Student: The target is a YwqH-like family protein from Bacillaceae, or possibly one domain of it. Its sequence is: MQENQMLIASLNREKAVLQSQIQANLEKIQRLRQAKTNIAHEQGEFWSQKRLISEPDLSSAWIGKHANEFKNIRTNVEQSYMAINTQQVENILSDIEQKIAQLESINNGYSNSIASINYQISLL

The starting binder is a nanobody, numbered sequentially along its chain: QVQLVESGGGLVQPGGSLRLSCAASGSISLPILMGWYRQAPGKQRELVAHISLRGVTGYADSVKGRFTISRDNAKNTVYLQMNSLKPEDTAVYYCNEAIKAVLRRRRGGGDDPDSWGQGTQVTVSS

Predicted structure:
């Protein structure tokens, strides 16, 4: 009788620690999802600024050595801008998604441990 | 199928210390809730300390402050550090799965020799 009460109290304390760890991870996941949303907004800002790099229009009226040099520089800047906005952003988003999946996996393990603890309490 | 082997007992003077070990054989992990028990001659076996997988502990009042239970999950081993030993601590000490021990006692089979290891004798005598 007293032994059962001691064991149940210890199992409930362990369950409380696991529940607190789950909640901390859920808060981390929420912050990571907010970061994804913020990055998507900044990516839209980068796309809107691309037009400023692409203008003015360098038509056939811009001919000669200096016009060709300017067109080459603009093309290089556009390609670098596209690379930053596409590849680096995608790498960051992939890292965030991987971290979220890791935290969800950890929380699933904690939930399984809680289920085992609840079962053991039910036997006592 | 988990075989538990107790060791570390001996003869000590009052005030002395001993460290008991409980090792699981093979690669099988220790159960979630492990306990140290003791049985003095002519007395019933009693739980003196228990520990969960994540290190939550509990102690009988008679040993609180003097005994410390710990576990090393990588070694599949549970320990009982016994300090400030008294003659009334003299007993055979056993480890077991705490949940199974409760369930077996309810069925009347708690004294079955196959349910318990050989134990380790602790004798505190001047």
């Amino acid at each position: 009788m007293q032994e059962n009460q001691m064991l149940i109290a210890s199992l409930n304390r362990e369950k409380a620690v696991l529940q607190s760890q789950i909640q901390a991870n859920l808060e981390k996941i929420q912050r990571l999802r907010q970061a994804k949303t913020n990055i998507a907004h900044e990516q839209g800002e980068f796309w809107s600024q691309k037009r400023l790099i692409s203008e003015p229009d360098l038509s056939s009226a811009w001919i000669g050595k200096h016009a060709n040099e300017f067109k080459n520089i603009r093309t290089n800047v556009e390609q670098s801008y596209m690379a930053i906005n596409t590849q680096q952003v995608e790498n960051i988003l992939s890292d965030i998604e991987q971290k979220i999946a890791q935290l969800e996996s950890i929380n699933n393990g904690y939930s399984n441990s809680i289920a085992s603890i609840n079962y053991q309490i039910s036997l006592l | 199928q988990v075989q538990l082997v107790e060791s570390g007992g001996g003869l000590v003077q009052p005030g002395g210390s001993l460290r008991l070990s409980c090792a699981a054989s093979g690669s099988i992990s220790l159960p979630i809730l492990m306990g140290w028990y003791r049985q003095a001659p002519g007395k019933q076996r009693e739980l003196v300390a228990h520990i969960s997988l994540r290190g939550v502990t509990g102690y009988a009042d008679s040993v609180k402050g003097r005994f410390t239970i710990s576990r090393d999950n990588a070694k599949n081993t549970v320990y009982l550090q016994m300090n400030s030993l008294k003659p009334e601590d003299t007993a055979v000490y056993y480890c077991n799965e705490a949940i199974k021990a409760v369930l077996r006692r309810r069925r009347g089979g708690g004294d079955d020799p196959d349910s318990w290891g050989q134990g380790t004798q602790v004798t505190v005598s001047s």

Which site are we looking at?

Tutor: A mostly helical surface formed by the two ends of the target chain, though the starting design has no reliable placement on it. All structures and binding effects here are estimates from modeling, untested by experiment.

Student: What does S52Y do in the binder's CDR2?

Tutor: It is predicted to impair binding. A small hydroxyl side chain becomes a bulky aromatic one, but neither version docks convincingly, so contacts cannot tell us why.

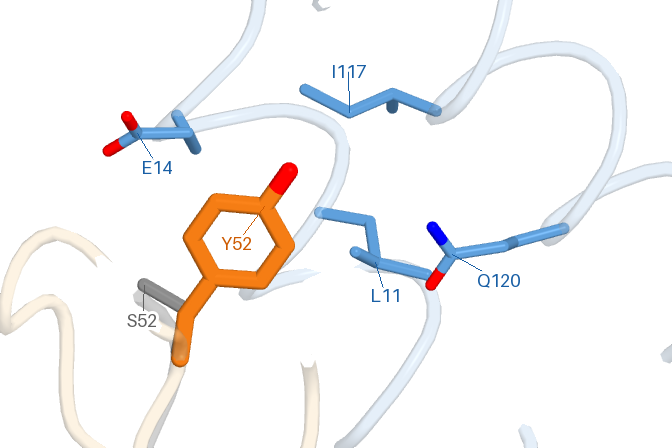
S52Y near target L11, E14, I117 and Q120, with the old side chain gray, the new one orange and target residues blue. These views use one predicted model apiece and draw its polar contacts as dashes; the description keeps to bonds found in a majority of the models.

Student: And L33Y, in CDR1?

Tutor: The predicted effect is negative. Tyrosine is larger and more polar than leucine, and the binder's position remains uncertain.

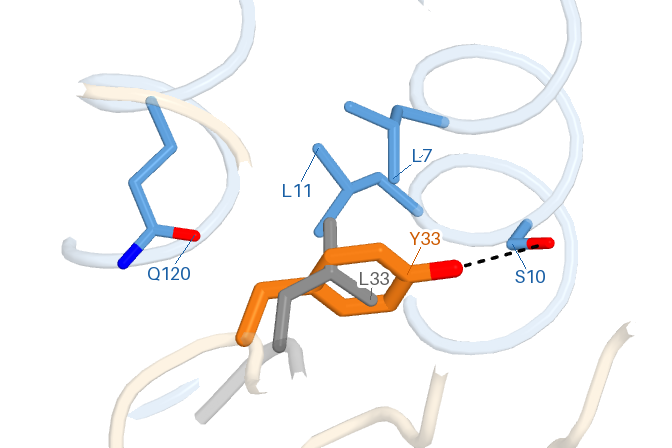
L33Y with target L7, S10, L11 and Q120.

Student: What about L33K at the same position?

Tutor: That variant is predicted to bind worse than the start, again with no dependable pose. Both replacements add polarity, so a hydrophobic side chain may be preferred here, but that is only an inference.

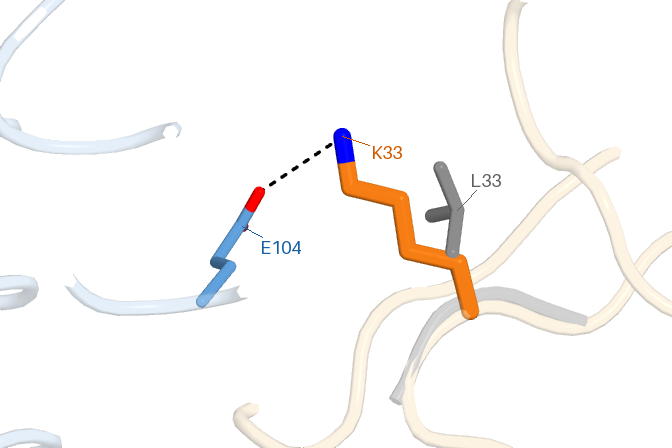
L33K with target E104, the old binder overlaid on the new pose.

Student: How does L103Y fare in CDR3?

Tutor: It is predicted to be harmless, though no help either. Placement is unresolved with leucine or tyrosine, so the starting design stays.

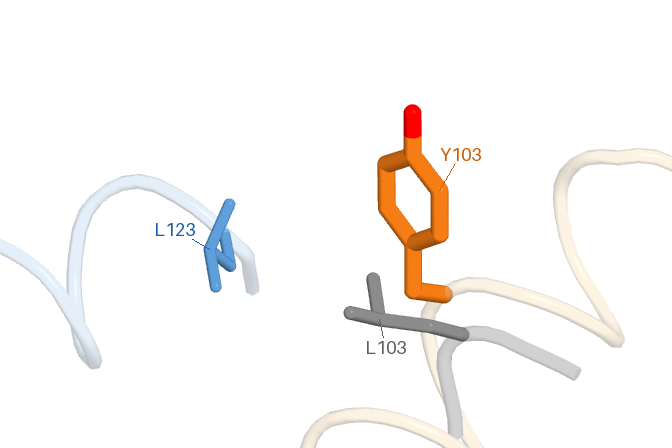
L103Y beside target L123.

Student: Next door, what does V102I do?

Tutor: It brings a predicted loss. Isoleucine keeps valine's branching and adds just one carbon, and without a trustworthy pose the cause is unclear.

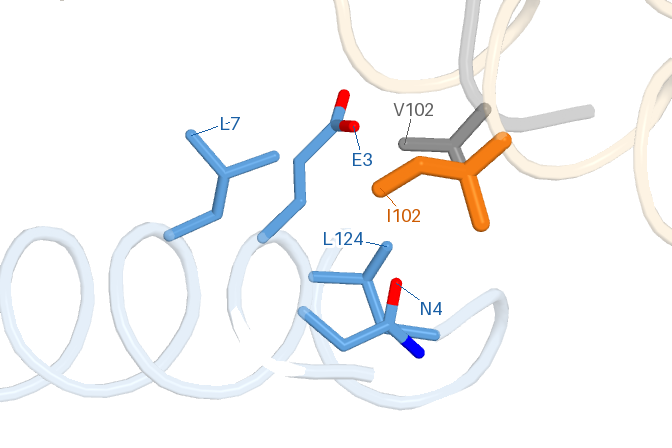
V102I with target E3, N4, L7 and L124.

Student: What happens with L53H in CDR2?

Tutor: Predicted binding is about the same. A polar ring replaces an aliphatic side chain, and the binder still has no clear place on the target.

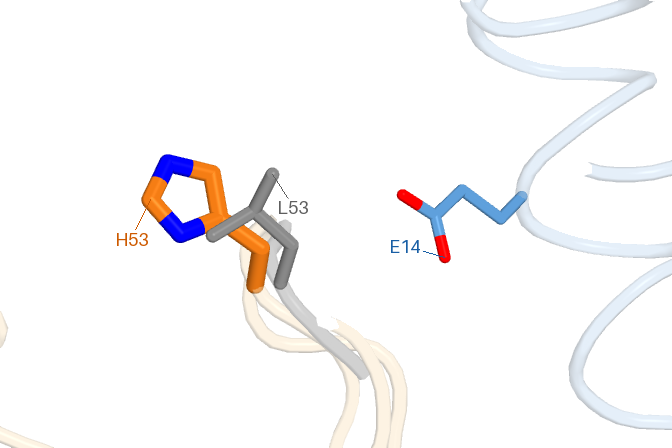
L53H near target E14.

Student: And L53F?

Tutor: The predicted effect is neutral. Leucine, histidine and phenylalanine fare similarly here, although with no settled interface that says little about the position's surroundings.

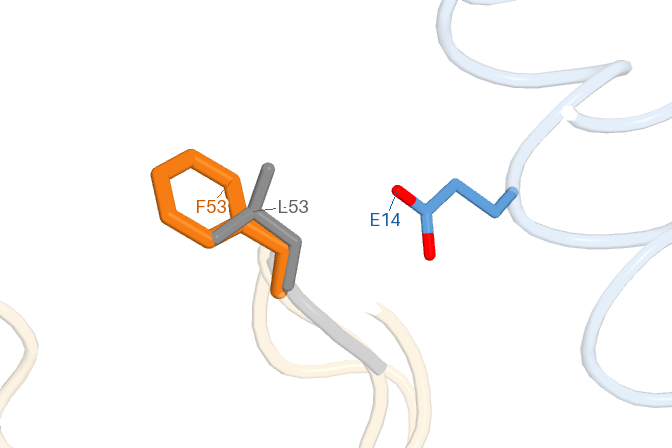
L53F near target E14.

Student: What does S52R do?

Tutor: It is predicted to be harmful. Like tyrosine, arginine is much larger than serine, so size may matter, but the docking is too uncertain to show a clash.

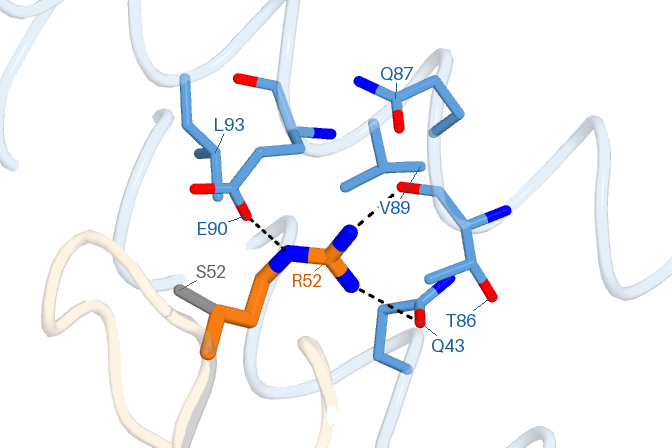
S52R with target Q43, T86, Q87, V89, E90 and L93, the old binder overlaid on the new pose.

Student: How about R105F in CDR3?

Tutor: This variant is predicted to bind worse. It trades a flexible, positively charged side chain for a nonpolar ring. Neither model is firm enough to identify a lost partner.

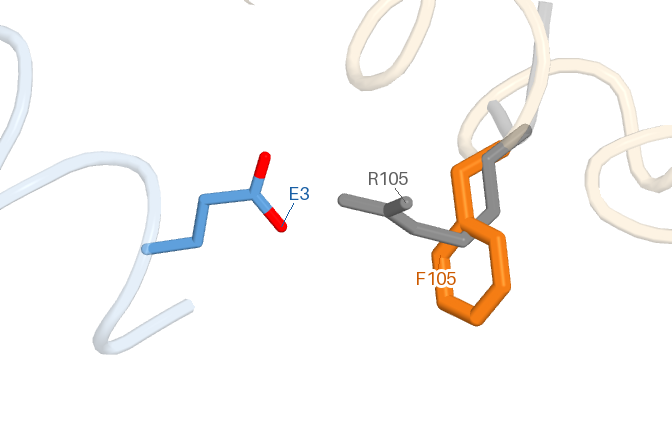
R105F beside target E3.

Student: And its neighbor, with R106L?

Tutor: The predicted effect is negative. Leucine removes arginine's charge and side-chain hydrogen bond donors, though no credible pose links that chemistry to the outcome.

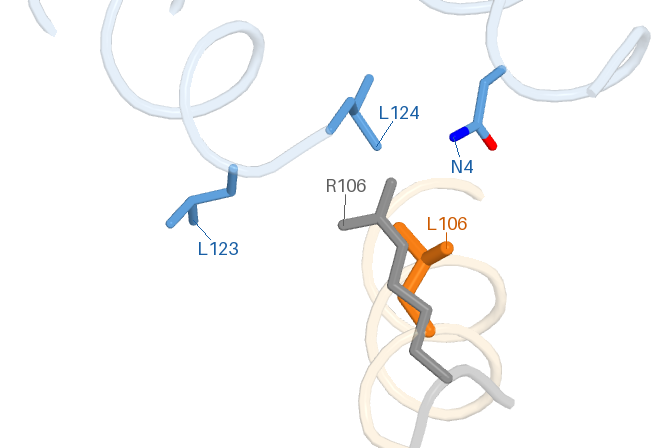
R106L with target N4, L123 and L124.

Student: What about A98G, near the beginning of CDR3?

Tutor: It is predicted to impair binding. Glycine removes a methyl group and frees the backbone, which might loosen the loop. The binder's placement is still in doubt.

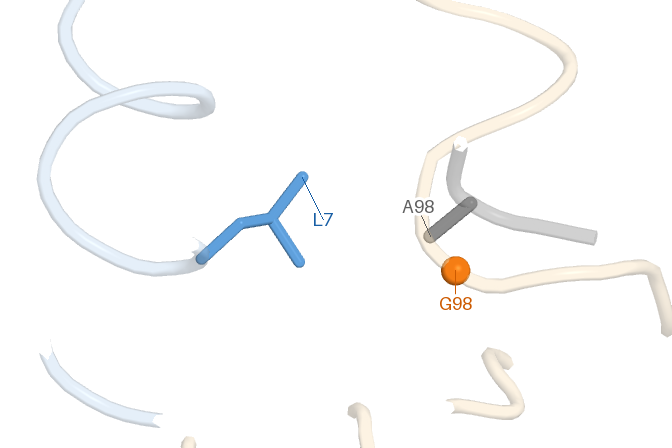
A98G near target L7.

Student: What does L103P do?

Tutor: There is a predicted loss. Proline restricts the backbone and removes its amide hydrogen. Since tyrosine is tolerated here, backbone shape could be the issue, but there are no reliable contacts to check.

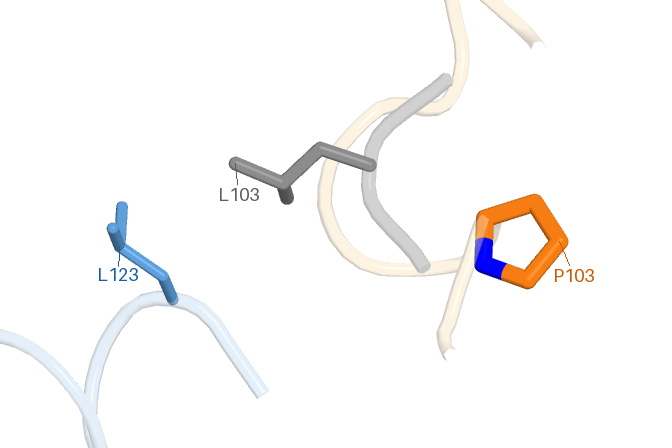
L103P beside target L123.

Student: And R106Y?

Tutor: It is predicted to be harmful, with the pose still undetermined. Neither leucine nor tyrosine matches arginine here, suggesting that its charge or reach is useful. The start remains the best design so far.

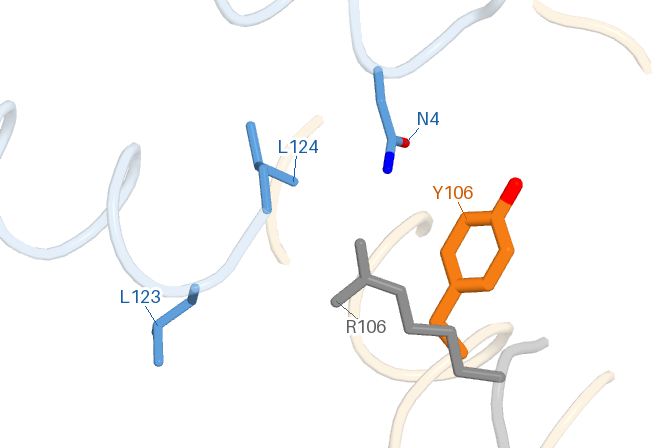
R106Y with target N4, L123 and L124.

Student: How does I99V fare in CDR3?

Tutor: It gives a large predicted gain and becomes the best design so far. With isoleucine there is no convincing placement. With valine the binder settles, and its V99 rests against target Q120 and L124. Valine is one carbon shorter but still branched and hydrophobic, so it may let the loop fit more closely against the end of the helix. With no reliable earlier pose to compare, that remains an inference.

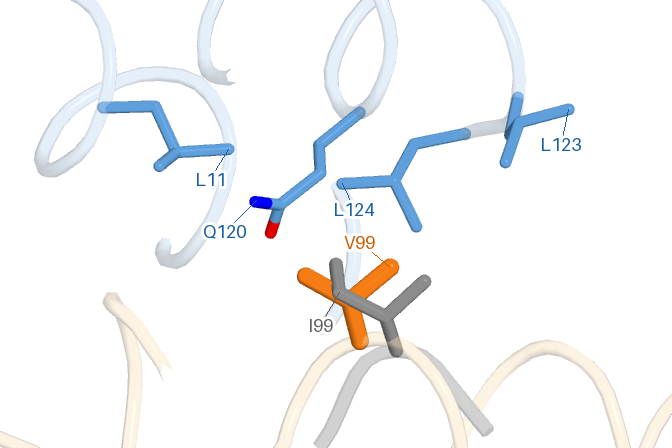
I99V with target L11, Q120, L123 and L124.

Student: With I99V kept, what does S52D do?

Tutor: It is predicted to bind far worse. In the best design so far, binder S52 hydrogen bonds to target E14 and sits against it. With aspartate, the reliable pose disappears. Serine can donate a hydrogen bond to a carboxylate, whereas aspartate normally cannot and brings a like charge, so repulsion is a plausible cause. We keep serine.

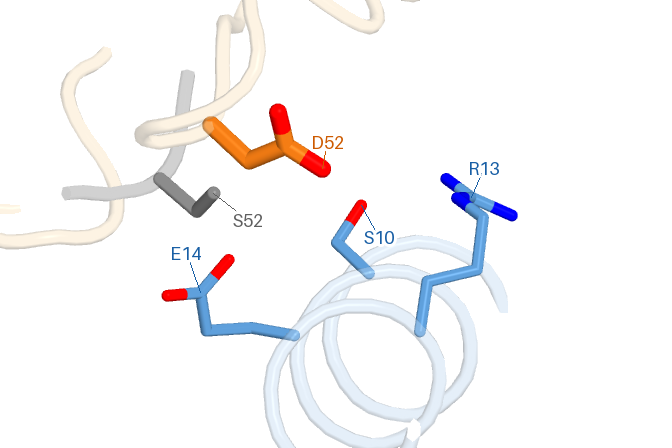
S52D with target S10, R13 and E14.

Student: What about A98P, added to I99V?

Tutor: It is predicted to improve binding, so A98P/I99V is now the best design so far. Binder residue 98 touches target L7 as either alanine or proline, so no new partner explains the result. Proline may present more nonpolar surface to that leucine or steady the base of CDR3. Both ideas fit the earlier predicted loss with glycine.

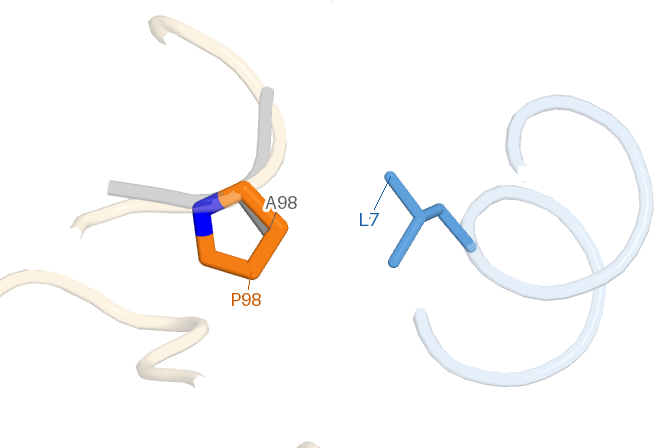
A98P beside target L7.

Student: And R54N in CDR2, on top of A98P/I99V?

Tutor: The predicted effect is positive, and the mutation is kept. Binder R54 makes a backbone hydrogen bond to target E14, lies against target E14 and L18, and hydrogen bonds to target Q21. Asparagine gives up the L18 and Q21 contacts but retains those with E14, adds a side-chain hydrogen bond to it, and touches target V17. Elsewhere, binder I32 gains contact with target S113, and binder H50 with target S10.

A positive charge might seem the natural partner for glutamate, but the modeled arginine forms no salt bridge with it. The shorter amide may simply put a donor at a better distance and let the nearby loops settle.

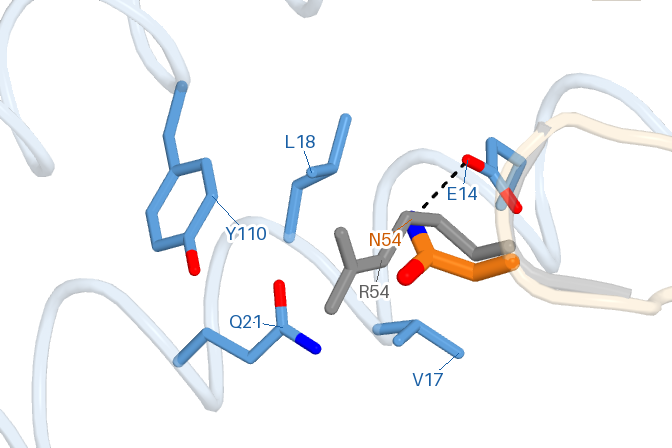
R54N with target E14, V17, L18, Q21 and Y110.

Student: Which design is best overall?

Tutor: R54N/A98P/I99V, which is predicted to bind far better than the start, with moderate confidence in its interface. Its sequence is: QVQLVESGGGLVQPGGSLRLSCAASGSISLPILMGWYRQAPGKQRELVAHISLNGVTGYADSVKGRFTISRDNAKNTVYLQMNSLKPEDTAVYYCNEPVKAVLRRRRGGGDDPDSWGQGTQVTVSS

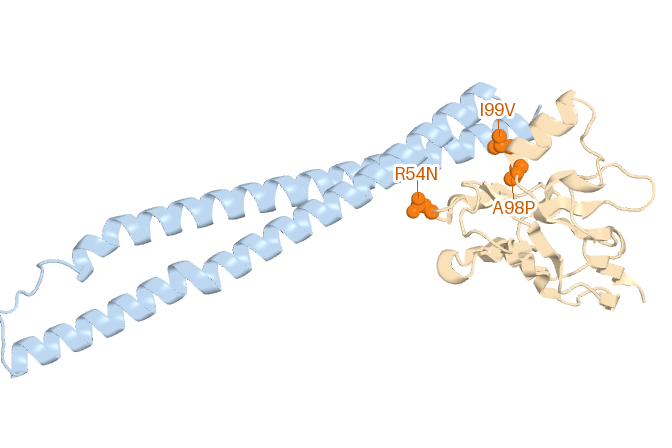
The final complex, with the target pale blue, the binder pale orange and the side chains that differ from the start as orange spheres.

Student: So what does this target want from a binder?

Tutor: The predictions favor compact hydrogen bond donors around target E14, supplied by binder S52 and N54. Nearby, binder H50 hydrogen bonds to target S10, V56 lies against target S10, R13 and E14, and the backbone of T57 bonds to target R13.

They also favor modestly sized nonpolar side chains along the helices. Binder L33 meets target L7 and L11, I32 meets target S113 and I117, and P98 meets target L7. At the target's C-terminal end, binder V99 covers target Q120 and L124, V102 touches target L124, and L103 touches target L123.

Polar contacts secure the target's termini in the model. Binder R105 forms a salt bridge with target E3, which also hydrogen bonds to binder framework residue Y37. Binder R106 hydrogen bonds to the backbone of target L123 and L124. These contacts may be why both arginines are worth keeping.

On the binder, the predictions argue against an acidic or bulky residue at 52, tyrosine or lysine at 33, glycine at 98, proline at 103, and nonpolar or aromatic replacements for arginines 105 and 106. Most of those comparisons lack a reliable pose, so they are weaker guidance. Size deserves particular care at 99 and 102, where the predictions favor valine over the slightly larger isoleucine.